# Fitting a minibinder to a deazaflavin-dependent oxidoreductase

How can one small protein complement both greasy helices and a surface crowded with arginines? That is the problem posed by this site on a nitroreductase family deazaflavin-dependent oxidoreductase from a Chloroflexota bacterium. All structures and binding outcomes here are computed rather than measured.

Target sequence: MALPTAAYRLIGRLSTSRFDRRLHPLLYRLTGGRGIVGRVLGCEMVLLTTTGRASGKSRSVTLFAFPVDGGSVPGSWAVIGSRGGSKIIPGWYRNLVASPRATVQHRDRSFAARAREVSGEEYEGIFERAAHAYPGYRLYRAESPVHVPIVVLEPVGQSSVP

Starting binder, 92 residues: QSSSSSSDDDDDDDDLVDDDDEEILRERKEFLRILAEQFGFPSSLSELQDLLEAIPYSDDEAEIEKYAAKFLEIFSRAMARYRRRKRRRRQQ

Structure prediction before any mutation:
């Protein structure tokens, strides 16, 4: 489902609001892991928890997430570091650069993950699939004055011994 | 009692701008208006917008949760009505 361009611009601007960033994880939990926009567009969302690079504390954010096929650890999700085409480099991205470990909640399940930044053909393939699901990314990348990073969150092996 | 140690941690988050509360609320209302037009729920729009105005700016999730749950109840009903109308129109 495509929305009018004005809607994508509003989503982008609202994503920079300090209060919305506290509200979104709550809405994520209350909607069973979908959020408002995810339910409208059918996009998957995750709750990403990173280690604060300055404080050492857990920091959480809700992001659209895209399944990664082939060439990656099964169950991997891609997340995109666009703040609506702004020059803002996401804090979660900077936290992952400093410490590439994270916890990912998808729907009602959580798992530990390791972050891997992608480039080249892998980047473009993921971006194309993401922009197909959420056309706003084409707008944001075209308008962004900085490179828009894509990070793959790969589940880390945990003991699976029954 | 937790006192203040967390107030110094903005470096962990995105580079945030100070919110202009009136502008942010106006943008949220406009986003809802676009959705109401797109998905055909103009009768619920004012109630949803009133709930957005009523949400307290608070760190207390329990305070916010009451308003968020009510918002989601109304929004979900509106989307369900849209989907039913779309199915009926397609069958004609």

Every mutation is in the binder. Each trial modifies the incumbent, the best design so far, and is compared with it.

## Trial 1: D19Y and E61M

Will D19Y and E61M let the binder engage the target more strongly? Yes, more strongly, the prediction says. In the binder's loop, Asp19 hydrogen-bonds to target Ser17 and the backbone of Arg18 and Phe19. Tyr19 instead lies against target Arg13 and Ser17 and hydrogen-bonds to Thr16. In helix 4, Met61 rests on target Leu26, which Glu61 only grazes. Either larger nonpolar surface could help. Both mutations carry forward.

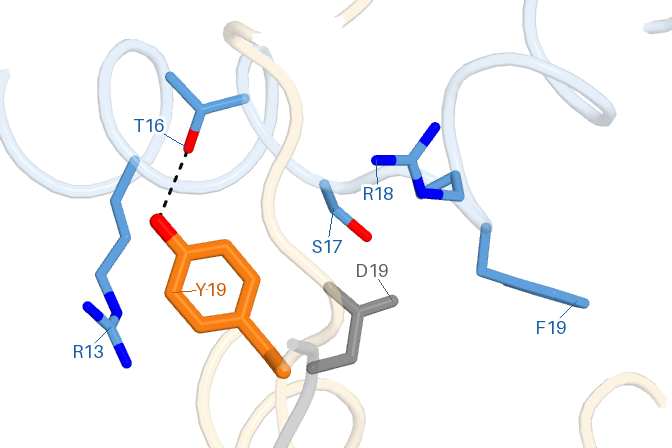
D19Y near target Arg13, Thr16 and Ser17, with the old side chain gray, the new one orange and target residues blue. Here and below, any dashes link polar atoms that lie close in one sampled model; the text follows the consensus of the predictions, so the two can differ.

## Trial 2: E27L and I55M

Do E27L and I55M favour binding or disfavour it? They are predicted to favour it. In helix 2, Leu27 gives up glutamate's salt bridge to target Arg13, keeps contact with Leu10 and Arg13, and adds Leu14. A leucine-lined surface plausibly prefers a hydrocarbon partner. Loop residue Met55 brushes target Phe19 and Leu23, where Ile55 has no lasting contact. Both join the incumbent.

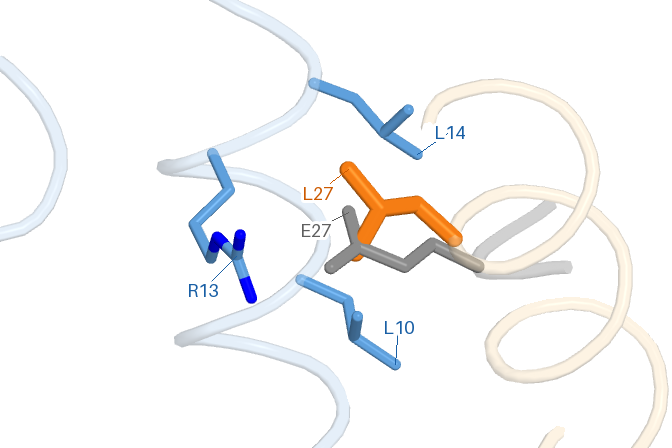
E27L beside target Leu10, Arg13 and Leu14.

## Trial 3: D12N and L27E

Do D12N and L27E strengthen binding? No, predicted binding gets weaker. The binder's loop residue Asp12 hydrogen-bonds along target Arg53 to Ser55 and pairs with Arg59. Neutral Asn12 abandons this network for a hydrogen bond to target Arg21. Glu27 recovers the salt bridge to target Arg13 but loses Leu14. Either loss could be responsible, and the incumbent stays.

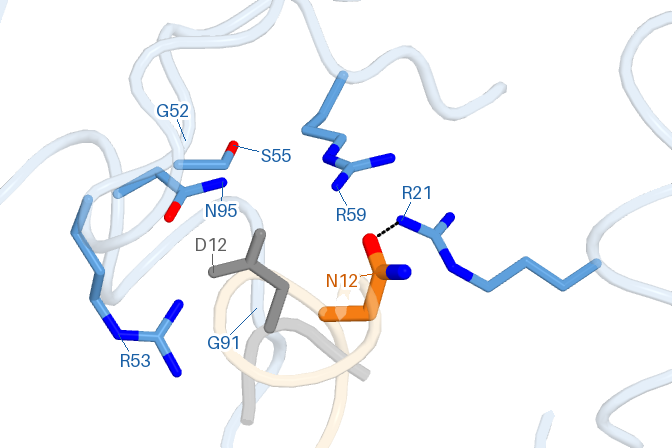
D12N with target Arg21, Arg53, Ser55 and Arg59.

## Trial 4: Y19H and Q38F

Should Y19H and Q38F go into affinity maturation? No; they seem to undermine predicted binding severely. His19 still touches target Ser17 but lacks tyrosine's hydrogen bonds to Thr16 and the Arg13 backbone, perhaps because it is shorter. In helix 2, Phe38 extends glutamine's contact with target Leu3 to Met1 and Pro4, yet the pair fails to pay off.

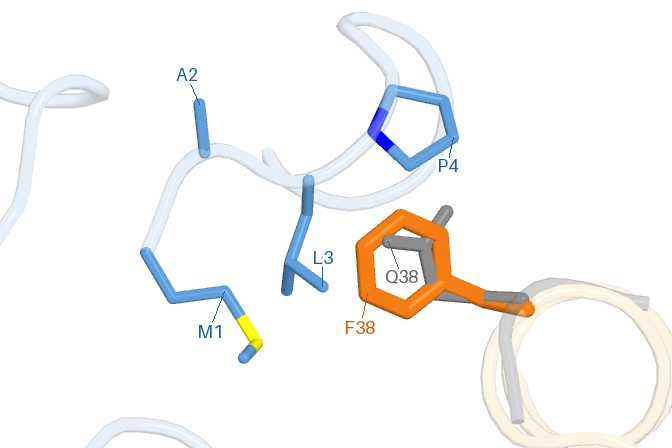
Q38F near target Met1, Leu3 and Pro4.

## Trial 5: D18F and D20P

Do D18F and D20P leave binding unchanged? No, computed binding goes down sharply. Binder Asp18 forms a salt bridge with target Arg18, whereas Phe18 finds no stable partner. Neither Asp20 nor Pro20 holds on to the target, though proline could restrict the loop's shape. The loop also loses negative charge near a positive surface. Neither mutation is kept.

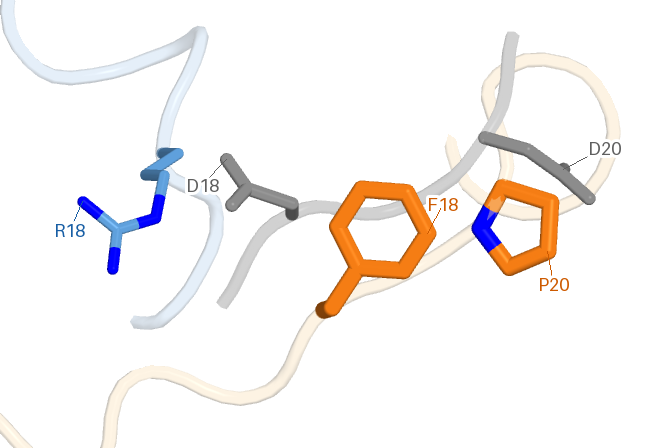
D18F and D20P with target Arg18.

## Trial 6: D8E and L16V

What are D8E and L16V likely to do to binding? Diminish it greatly, by prediction. In helix 1, Asp8 touches target Ala54 and Ser55; Glu8 settles nowhere. Val16 keeps leucine's contacts with target Arg18 and Arg21 but loses Thr16, and nearby binder aspartates lose contacts too. These conservative swaps may disturb how the loop sits, and both are dropped.

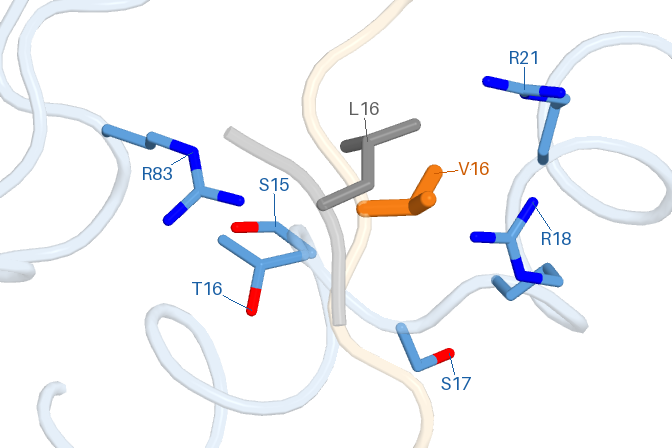
L16V among target Thr16, Arg18 and Arg21.

## Trial 7: D12S and E23D

Will D12S and E23D tighten the binder's hold? No, it is expected to loosen. Ser12 retains none of aspartate's network with target Arg53 to Ser55 and Arg59, suggesting that a small hydroxyl cannot replace the carboxylate. In helix 2, Asp23 loses the faint contact Glu23 makes with target Arg13. The incumbent stands.

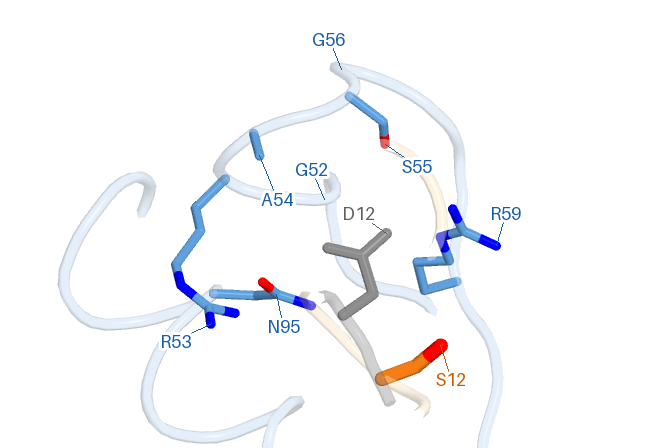
D12S with target Arg53, Ala54, Ser55 and Arg59.

## Trial 8: V17I, I24T and M55I

Do V17I, I24T and M55I favour binding or disfavour it? The prediction is that they disfavour it. Ile17 preserves valine's backbone hydrogen bonds to target Thr16 and Arg18 and adds contact with Ile88, while Ile55 sits more firmly than methionine on target Phe19. In helix 2, Thr24 only skims target Leu14, which Ile24 covers. The contacts single out no cause, and all three are discarded.

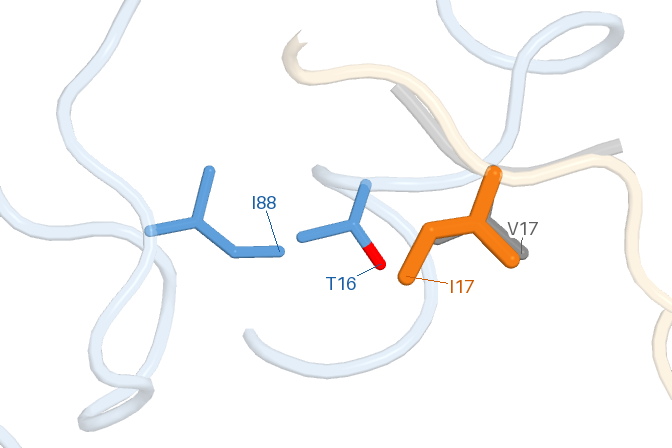
V17I near target Thr16 and Ile88.

## Trial 9: D15N and V17L

Do D15N and V17L strengthen binding? No, modelled binding gets much weaker. Binder Asp15 pairs with target Arg83, lies against Pro90 and hydrogen-bonds to the Gly91 backbone. Asn15, similar in size but uncharged, makes only glancing contacts. Leu17 also loses valine's backbone bond to target Arg18. The loop appears to come unseated, so the incumbent remains.

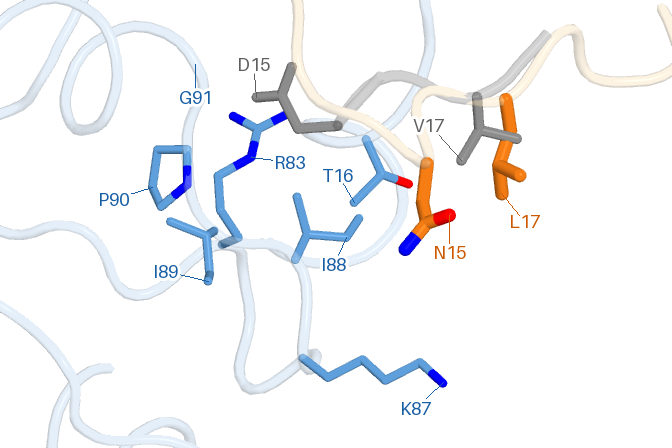
D15N and V17L with target Thr16, Arg83, Pro90 and Gly91.

## Trial 10: I24D and L72I

Should I24D and L72I go into affinity maturation? They are optional; predicted binding seems unaffected. Asp24 trades isoleucine's contacts with target Leu14 and Asp20 for a hydrogen bond to Ser17, so position 24 apparently need not be nonpolar. In helix 4, Ile72 keeps target Leu30 and Thr31 but loses Ile36. Neither carries forward.

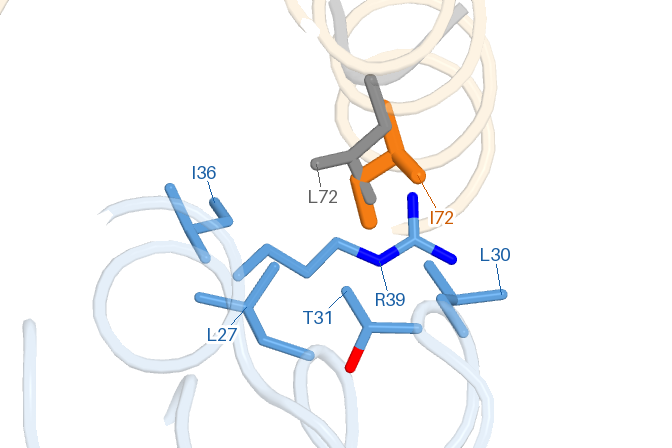
L72I beside target Leu30, Thr31 and Ile36.

## Trial 11: D9L, F31L and S76N

Do D9L, F31L and S76N leave binding unchanged? No, predicted binding goes up. In helix 1, Leu9 forfeits aspartate's salt bridges to target Lys57 and Arg59. In helix 2, Leu31 keeps phenylalanine's contacts with target Ala7, Leu10 and Ile11 but loses Val37. In helix 4, Asn76 lacks serine's hydrogen bond to target Arg39. Binder Leu35 gains contact with target Leu3, but the contacts do little to explain the improvement. All three enter the incumbent.

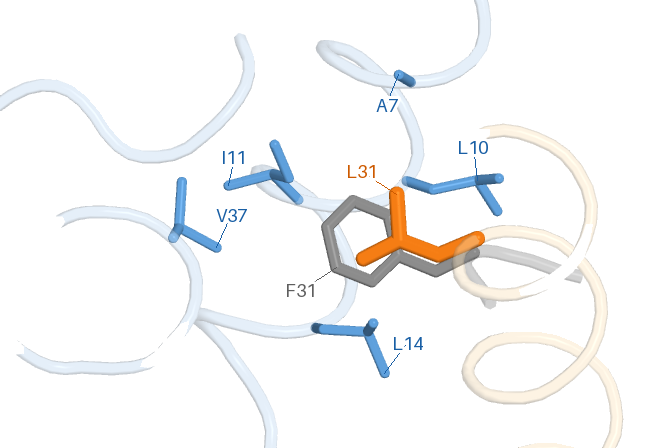
F31L with target Ala7, Leu10, Ile11 and Val37.

## Trial 12: D15G and D18F

What are D15G and D18F likely to do to binding? Diminish it greatly, according to the prediction. Gly15 loses aspartate's bonds to target Arg83 and Gly91. Phe18 touches target Arg18 but cannot form aspartate's salt bridge. Binder Asp11 takes over some of Asp12's contacts, suggesting that the loop slips. Both mutations are set aside.

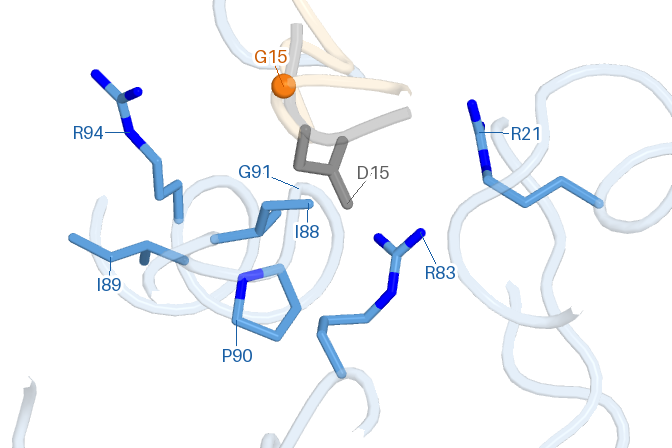
D15G near target Arg83, Ile88, Pro90 and Gly91.

## Trial 13: R28H and M79L

Will R28H and M79L let the binder engage more strongly? No, about as strongly, by prediction. In helix 2, His28 replaces arginine's salt bridge to target Asp20 with a hydrogen bond, keeps Leu14 and adds Phe19. In helix 4, Leu79 touches target Arg39, where Met79 touches Val40. The exchanges may balance, and the incumbent is retained.

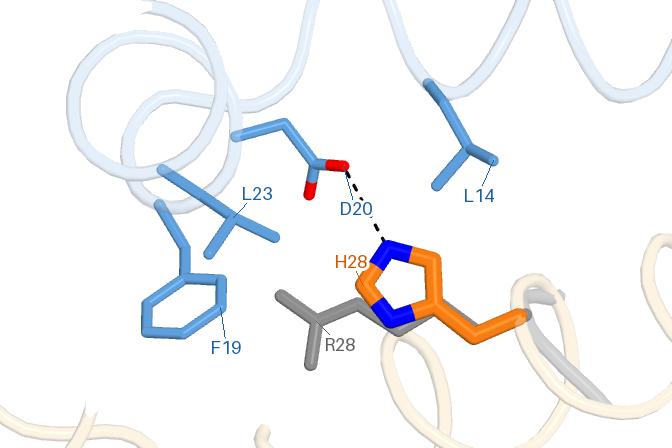
R28H with target Leu14, Phe19 and Asp20.

## Trial 14: R28H, L52V and A69R

Do R28H, L52V and A69R favour binding or disfavour it? They are computed to disfavour it. His28 again hydrogen-bonds to target Asp20, now without touching Phe19. Position 52, in helix 3, makes no lasting contact either way. In helix 4, Arg69 presses more closely than alanine on target Leu30, while binder Glu65 loses its salt bridge to target Arg29. Since R28H is tolerated in trial 13, its companions are likelier causes. None is kept.

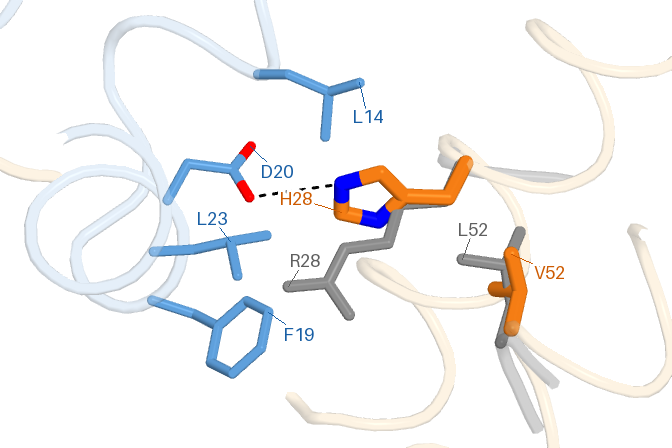
R28H and L52V, with target Leu14, Phe19 and Asp20.

## Trial 15: D12E, A68G and F75L

Do D12E, A68G and F75L strengthen binding? No, predicted binding gets weaker. Glu12 keeps the charge but leaves aspartate's network to pair with target Arg18, so length probably matters too. In helix 4, Gly68 loses alanine's light contact with target Leu27, and Leu75 keeps target Val40 but loses phenylalanine's contact with Ile36. The incumbent stays.

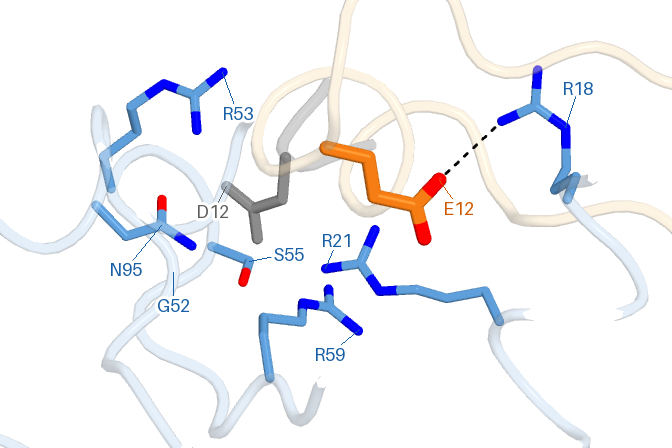
D12E with target Arg18, Arg53, Ser55 and Arg59.

## What the predictions favour

The best design comes from trial 11 and carries D9L, D19Y, E27L, F31L, I55M, E61M and S76N. Its predicted binding is far better than the starting binder's, and its interface is modelled with confidence.

Final sequence: QSSSSSSDLDDDDDDLVDYDDEEILRLRKELLRILAEQFGFPSSLSELQDLLEAMPYSDDMAEIEKYAAKFLEIFNRAMARYRRRKRRRRQQ

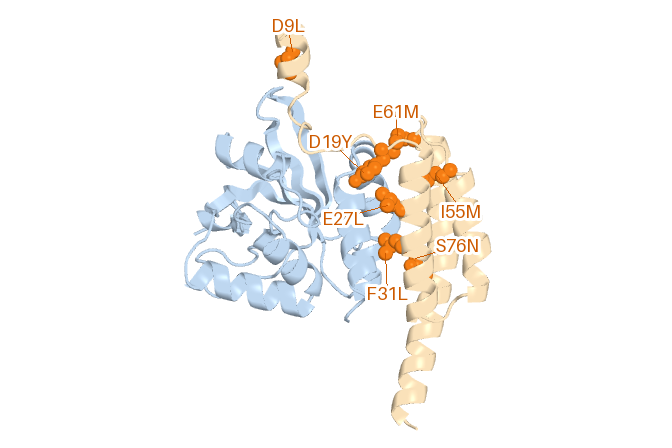
The final complex, with the target pale blue, the binder pale orange and side chains that differ from the start as orange spheres.

Because mutations are tested in groups, preferences at single positions are inferences. Against the target's arginines, the predictions favour an acidic binder loop: Asp12 for Arg59 and the Arg53 to Ser55 backbone, Asp15 for Arg83, and Asp18 for Arg18. Beside them, binder Leu16, Val17 and Tyr19 hold the stretch around target Thr16.

Against the target's greasy helices, they favour nonpolar side chains: binder Leu27 and Leu31 around target Leu10, Met61 at target Leu26, and Leu72 and Phe75 near target Ile36. Binder positions 24 and 28 appear more tolerant, and the salt bridges from 9 and 27 seem dispensable.

The predictions argue against replacing binder Asp12, Asp15 or Asp18, even with close relatives at 12 and 15, and against shortening Leu16 or Tyr19.